Student: The target is a copper-binding protein from Pseudomonadota, possibly just one domain of it. Where does our nanobody sit?

Tutor: On a patch of strands edged by loops and helices, with both aromatic and acidic side chains. Both the structures and the effects on binding are computed, resting on a prediction model's assessment of the interface rather than on measurement.

Student: Here is the target: MTATLKLAAALAALAIVPASSHAHHSFAMFDQQNERWIEGTVAEFQWTNPHTFIQVSVQQNGRAVVWSLEGGSPNILSRNGWRRTALQPGDKVRILLYPLRNGQPGGTFVEVHKEDGSVYYYHG

And the starting nanobody: QVQLVESGGGLVQAGGSLRLSCAASGFILSNARVHWYRQAPGKEREWVAAISGGSGFTHYADSVKGRFTISRDNAKNTVYLQMNSLKPEDTAVYYCNVFQMLSLDDPLHYWGQGTQVTVSS

Folding the sequences together gives this model.
Amino acid sequence: MTATLKLAAALAALAIVPASSHAHHSFAMFDQQNERWIEGTVAEFQWTNPHTFIQVSVQQNGRAVVWSLEGGSPNILSRNGWRRTALQPGDKVRILLYPLRNGQPGGTFVEVHKEDGSVYYYHG
Amino acid sequence: QVQLVESGGGLVQAGGSLRLSCAASGFILSNARVHWYRQAPGKEREWVAAISGGSGFTHYADSVKGRFTISRDNAKNTVYLQMNSLKPEDTAVYYCNVFQMLSLDDPLHYWGQGTQVTVSS
Repeated sequence: MTATLKLAAALAALAIVPASSHAHHSFAMFDQQNERWIEGTVAEFQWTNPHTFIQVSVQQNGRAVVWSLEGGSPNILSRNGWRRTALQPGDKVRILLYPLRNGQPGGTFVEVHKEDGSVYYYHG
Repeated sequence: QVQLVESGGGLVQAGGSLRLSCAASGFILSNARVHWYRQAPGKEREWVAAISGGSGFTHYADSVKGRFTISRDNAKNTVYLQMNSLKPEDTAVYYCNVFQMLSLDDPLHYWGQGTQVTVSS
């Protein structure tokens, strides 16, 4: 098992989503037909109502870019085996997501794979 | 009402081939992520392969790469698992699993009932 992992990214906050943790929008903004994987480090796991968010720092072209990944409510995630402590800042993750159709760094998370081998599925 | 029906299982000698089908009714597979899982007696259920919605990207467990192929026929609303070079360790019940989000608060998640594959040495 060879891990050719590049180390710590520059902590440029250029793409920090300013963060409305309550964006109520149509699911149509997400492109469920073109799933995508990203790999990065959790910056924050926002366990909030009405929607949760995972902020993930991803190295792109030598710069750290923060992807804002939206999920359902804490109640929905809890029923599917998630807890507020499932993700912590600094966790290294691979995430399957449905990206935003507008091309901005974000989407909705589907699977979160942690480096210890555990997996959190949106549906449980 | 949603139904997923697996078919195509059976008894086959090692080295042989089978094609499994997962046909959906009451649900359109073209935008859904479809998985194949398998479970041998006394073992935990094991992921085998996946095909993404829309784009159709495929992924495979290491134990089946190069031998199994997942595909989708949208006109028949069916996903297939072509299994070649079968080994006795491929013996299991094979399950189709479908995931699609209608909204952030409404994930659809369905399992089929399974089809038995038995590979004799």

Tutor: Numbering runs sequentially along each chain, not by an antibody scheme. Substitutions are always in the binder, and each step is compared with the reference, the best design so far.

Student: What happens with p.Ser103Gly, p.Leu104Ala and p.Asp105Pro in CDR3?

Tutor: Predicted binding is sharply reduced, with no reliable pose. Leu104 normally nestles against target Phe27, Phe30, His51, Glu70 and Gly71, while Asp105 hydrogen-bonds to the target's Ser73 backbone. Alanine probably fills too little space, and proline cannot supply that side-chain bond.

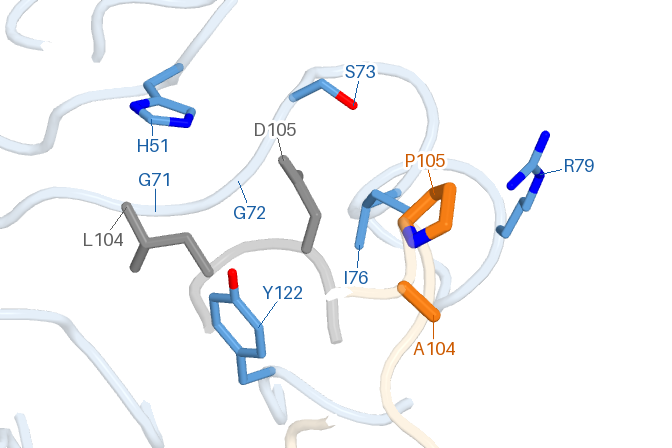
p.Leu104Ala and p.Asp105Pro overlaid on the earlier pose near target His51, Gly71 and Ser73, with old side chains gray, new ones orange and target residues blue. In every panel, a dashed line is a polar contact in that particular model; only those that persist from model to model count as bonds in the text.

Student: And p.Gly53Glu in CDR2, with p.Met101His and p.Ser103Met?

Tutor: The calculation strongly disfavors them and cannot settle on a pose. Gly53 and Ser103 only graze the target, but Met101 lies against its Phe27, Tyr98 and Tyr122. A rigid, polar histidine may suit those rings less than flexible methionine.

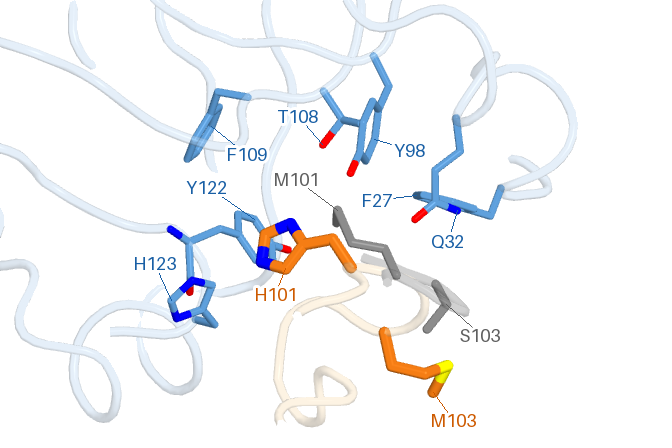
p.Met101His and p.Ser103Met overlaid on the earlier pose near target Phe27, Tyr98 and Tyr122.

Student: What about p.Ser55Gly, p.Met101Lys and p.His109Asp?

Tutor: This is expected to be a much weaker binder, and its placement is uncertain. Lysine would bring charge into Met101's aromatic surroundings, a plausible cost. The hydrogen bonds from Ser55's backbone to target Gln33 and from His109 to target His123 are also at stake.

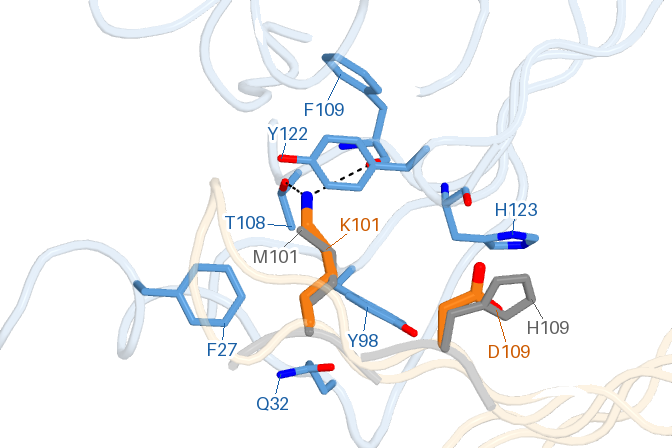
p.Met101Lys and p.His109Asp near target Phe27, Tyr98 and His123.

Student: How do p.Gln100Ser, p.Pro107Ile and p.His109Tyr fare?

Tutor: Predicted binding is improved, making this the reference. Ser100 hydrogen-bonds to target Gln32, which glutamine only brushed. Ile107 keeps proline's contact with target Tyr122 and also reaches His123. Tyr109 rests against that histidine, though without the old hydrogen bond. Broader nonpolar contact may contribute, but no substitution is isolated.

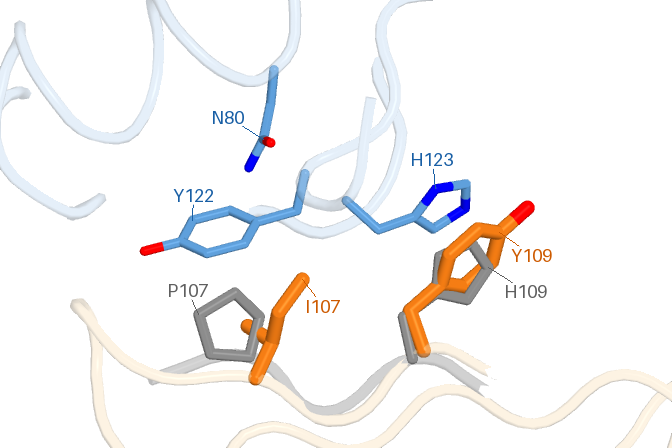
p.Pro107Ile and p.His109Tyr beside target Tyr122 and His123.

Student: Suppose we add p.Phe99Glu, p.Leu104Thr and p.Tyr109Arg?

Tutor: They are predicted to diminish binding greatly, leaving no dependable pose. Phe99 sits among target Tyr98, Val110, Tyr122 and His123, where a carboxylate would probably be poorly solvated. Threonine is shorter and more polar than Leu104, and arginine replaces the ring facing target His123.

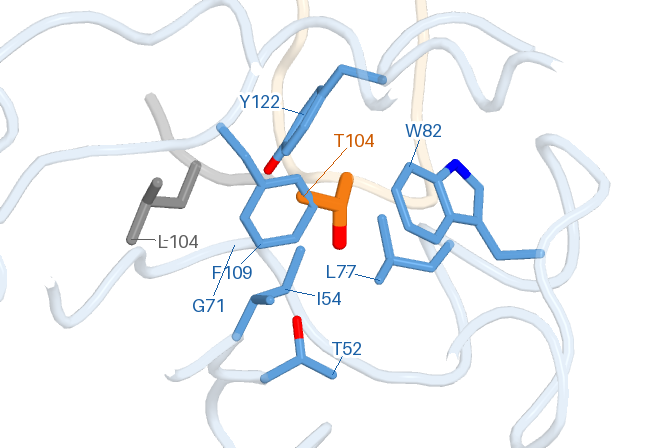
p.Leu104Thr overlaid on the earlier pose near target Gly71 and Tyr122.

Student: And p.Gly54Asp with p.Tyr109Phe?

Tutor: That pair is expected to hurt. Phe109 still leans on target His123, but position 54 loses its backbone hydrogen bond to target Gln33. Binder Asn31, Ser52 and Phe99 also lose contacts, with Gln33, Glu35 and Tyr122 respectively. Perhaps the CDR2 turn needs glycine's flexibility.

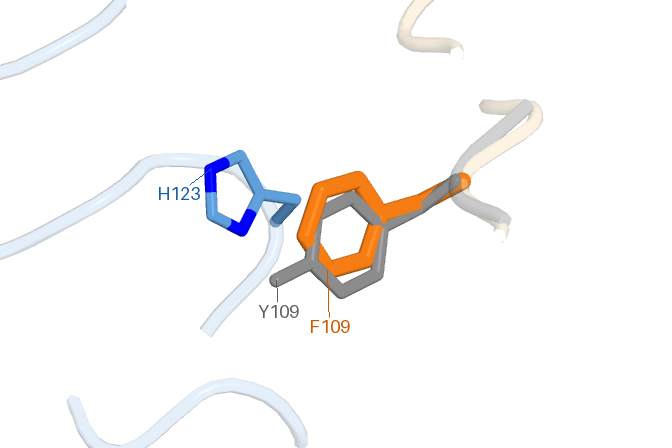
p.Tyr109Phe beside target His123.

Student: What do p.Leu29Phe and p.Val34Met in CDR1 do?

Tutor: They are predicted to boost binding substantially, and this becomes the reference. Neither position touches the target consistently, before or after, so contacts don't explain it. The larger side chains might brace the loops from within.

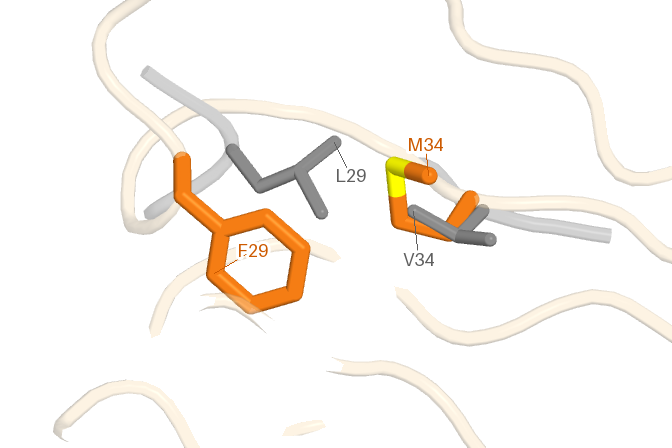
p.Leu29Phe and p.Val34Met, with no target residue close enough to draw.

Student: How about p.Leu102Val and p.Tyr109Asp?

Tutor: Predicted binding is markedly reduced. Position 102 skims target Phe27 either way, but Asp109 scarcely reaches target His123, which tyrosine lay against. Losing that ring contact is the likelier cause.

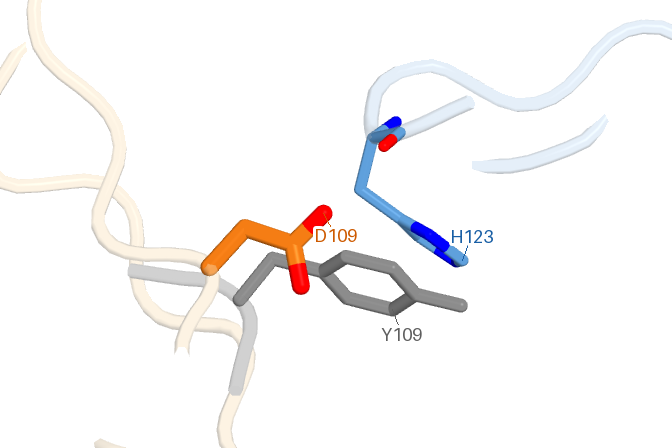
p.Tyr109Asp beside target His123.

Student: And p.Met101Glu with p.Ile107Thr?

Tutor: Both together are heavily disfavored by the calculation, and no trustworthy pose emerges. Met101, which now also touches target Thr108, gives way to a charge, while threonine offers target Tyr122 and His123 less nonpolar surface than isoleucine. Either change could plausibly loosen CDR3.

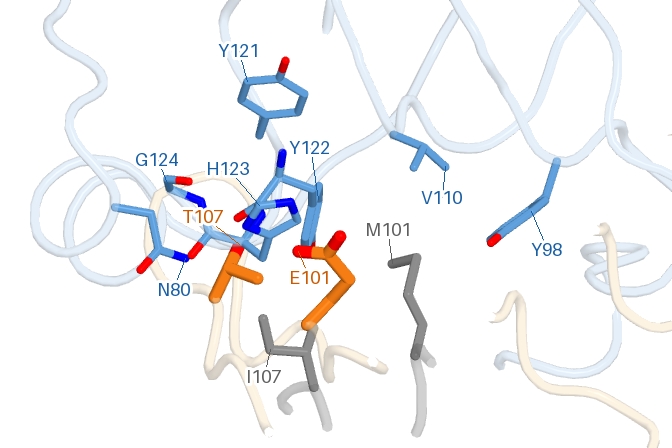
p.Met101Glu and p.Ile107Thr overlaid on the earlier pose near target Tyr98, Tyr122 and His123.

Student: What of p.Ser52Tyr, p.Ser55His and p.Met101Asp?

Tutor: A far weaker binder is expected, without a convincing pose. Tyrosine may crowd target Glu35, which Ser52 touches, whereas Ser55 is peripheral. Every polar or charged replacement of Met101 so far accompanies an uncertain pose, suggesting that this spot needs a hydrophobic side chain.

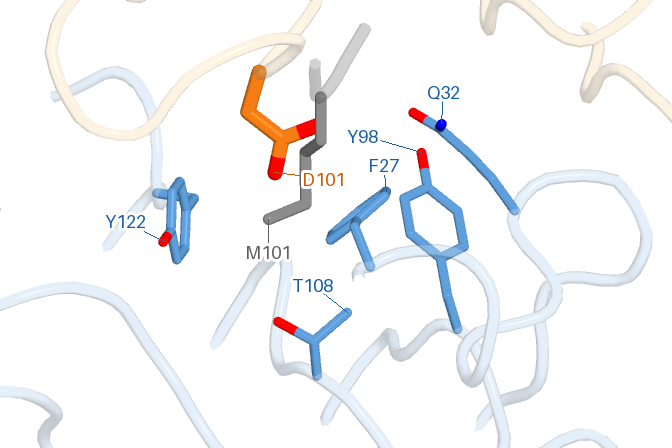
p.Met101Asp overlaid on the earlier pose near target Phe27, Tyr98 and Tyr122.

Student: What follows from p.Gly53Arg and p.Phe57Asn?

Tutor: They are expected to hurt considerably. Arg53 gains contact with target Gln32 and Gln33, but Asn57 loses phenylalanine's faint touch on target Glu35. Binder Ser52 also leaves Glu35, and Phe99 leaves target Tyr98. The added bulk may nudge the nanobody out of position.

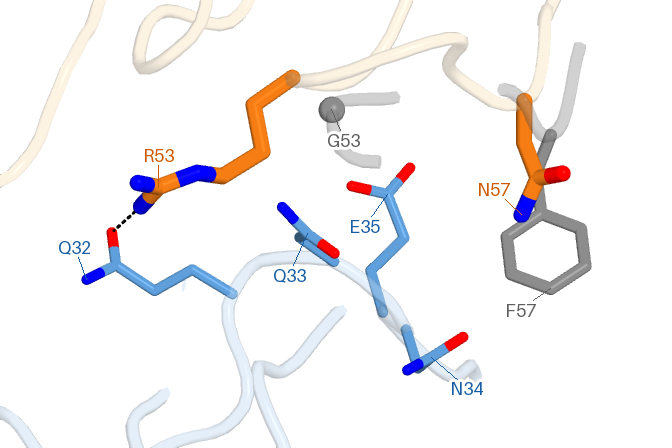
p.Gly53Arg and p.Phe57Asn near target Gln32, Gln33 and Glu35.

Student: And p.Ser100Gln, p.Ile107Val and p.Tyr109His?

Tutor: Predicted binding is greatly reduced. Gln100 gives up the hydrogen bond to target Gln32, and the shorter Val107 keeps target Tyr122 but misses His123, which His109 still touches. A regained backbone bond between binder Ser55 and target Gln33 apparently cannot compensate.

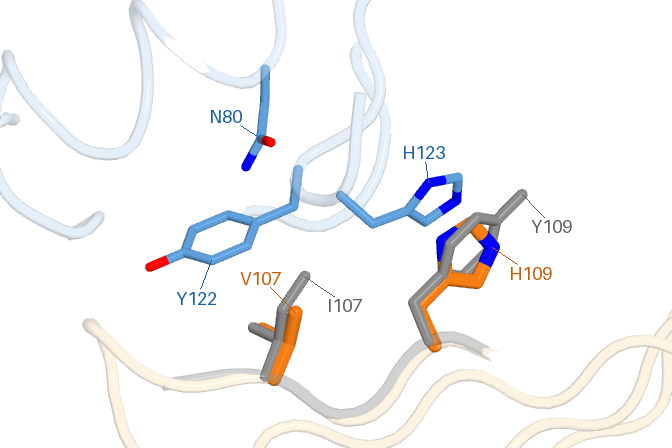
p.Ile107Val and p.Tyr109His beside target Tyr122 and His123.

Student: How does p.Gly53Leu do alongside p.Phe99Tyr?

Tutor: The calculation disfavors this by a wide margin. Leu53 reaches target Gln32, but Tyr99 retains only target Val110 and His123, losing Tyr98 and Tyr122. Binder Asn31 drops its bond to target Gln33, and Met101 slips off target Thr108. The extra hydroxyl may fit poorly, or bulk at 53 may be responsible.

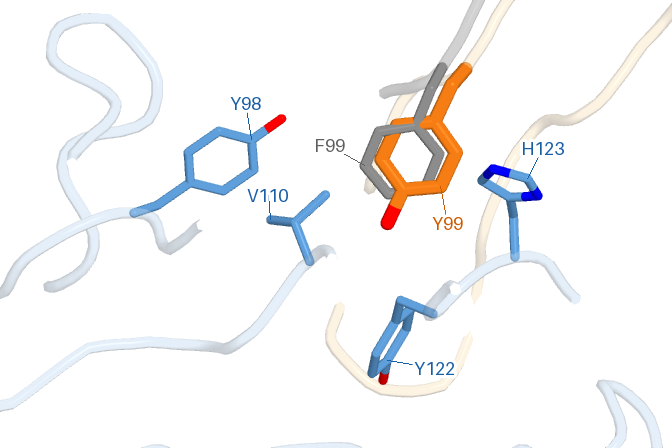
p.Phe99Tyr among target Tyr98, Val110, Tyr122 and His123.

Student: What about p.Ser30Thr, p.Ser55Gly and p.Phe57Ser?

Tutor: These are favored by the calculation and join the reference. Position 30 stays marginal and Gly55 makes no lasting contact, but Ser57 touches and hydrogen-bonds to target Glu35. Binder Arg33 also settles against Glu35, Gly54 forms a backbone bond with target Gln33, and His59 bonds to target Trp37. Smaller residues may let CDR2 sit closer.

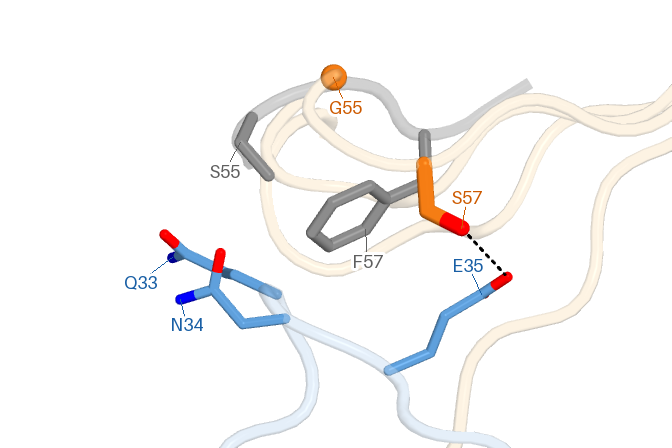
p.Phe57Ser and p.Ser55Gly near target Gln33, Asn34 and Glu35.

Student: And p.Arg33Glu, p.Gly53Ser and p.Asp105Arg?

Tutor: Predicted binding is drastically reduced, and the pose changes. Arg33 forms salt bridges with target Glu35 and Glu111, which would probably repel glutamate. In the new pose Glu33 merely grazes target Arg36, Ser53 has no consistent partner, and Arg105 brushes target Gln59, away from Ser73 and Ile76.

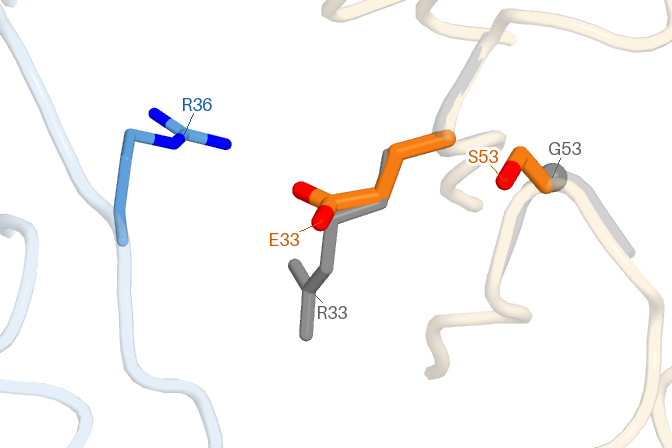
p.Arg33Glu and p.Gly53Ser near target Arg36, with the old binder overlaid on the new pose.

Student: What happens with p.Asn31Gly, p.Arg33Lys and p.Leu102Arg?

Tutor: They are predicted to diminish binding steeply. Lys33 keeps the salt bridge to target Glu35 but loses Glu111 and Leu96, suggesting that arginine's reach and broad tip matter. Gly31 bonds to target Gln33 through its backbone, and Arg102 stays peripheral. Binder Gly53 and Asp105 gain hydrogen bonds, but Ser52, Gly54 and Ser57 lose contacts.

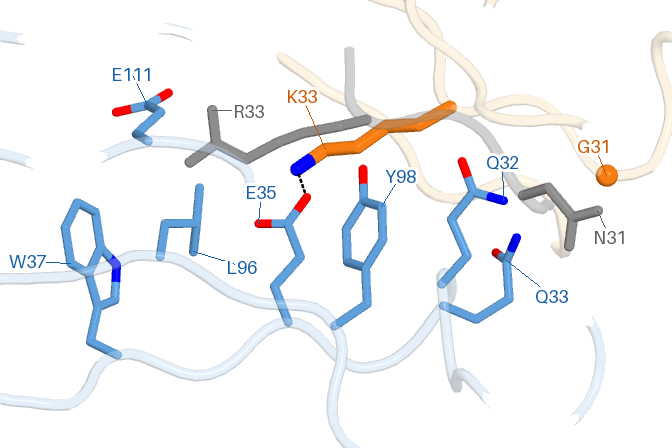
p.Arg33Lys and p.Asn31Gly near target Gln33, Glu35, Leu96 and Glu111.

Student: And p.Ser57Ile, p.Ser100Gln and p.Tyr109His?

Tutor: This is expected to be a weaker binder. Ile57 touches target Glu35 but has no hydroxyl to bond with it, a loss that may outweigh His109's new hydrogen bond to target His123. Position 100 only skims target Gln32 with either residue.

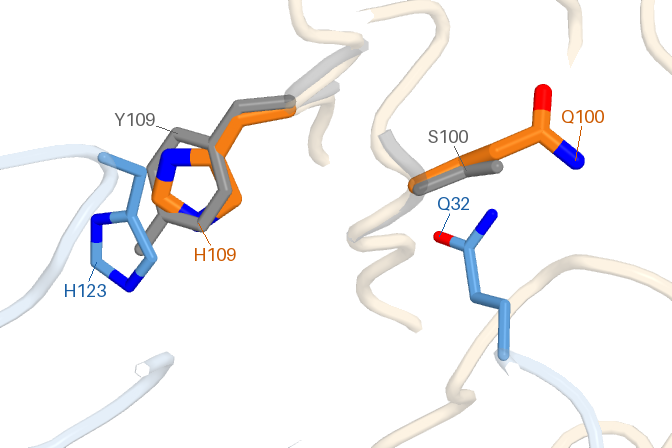
p.Tyr109His and p.Ser100Gln beside target His123 and Gln32.

Student: Which design comes out best overall?

Tutor: The one carrying p.Leu29Phe, p.Ser30Thr, p.Val34Met, p.Ser55Gly, p.Phe57Ser, p.Gln100Ser, p.Pro107Ile and p.His109Tyr. Its interface is confidently modelled, and it is expected to be a much stronger binder than the start.

Its sequence is: QVQLVESGGGLVQAGGSLRLSCAASGFIFTNARMHWYRQAPGKEREWVAAISGGGGSTHYADSVKGRFTISRDNAKNTVYLQMNSLKPEDTAVYYCNVFSMLSLDDILYYWGQGTQVTVSS

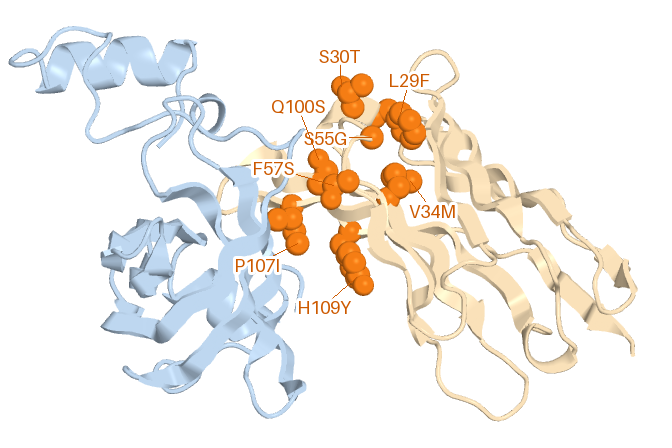
The whole final complex, with the target pale blue, the binder pale orange and side chains that differ from the start as orange spheres.

Student: So what does this target want from a binder?

Tutor: Substitutions always come in groups, so individual roles are inferred. The predictions favor a hydrophobic CDR3, with Phe99, Met101 and Leu104 against the aromatic surface formed by target Phe27, Phe30, Tyr98 and Tyr122. Ile107 and Tyr109 cover target His123, and Asp105 bonds to the target's Ser73 backbone.

On the polar side, they favor Arg33 bridging target Glu35 and Glu111, Asn31 and the Gly54 backbone bonding to target Gln33, and a compact CDR2 whose Ser57 and His59 bond to target Glu35, with His59 also reaching Trp37. Phe29 and Met34 are favored together despite lying off the interface.

They argue against polar or charged side chains at binder positions 99, 101 and 104, shorter ones at 104 and 107, charge at 109, bulk at 52 to 54, and replacing Arg33, even with lysine.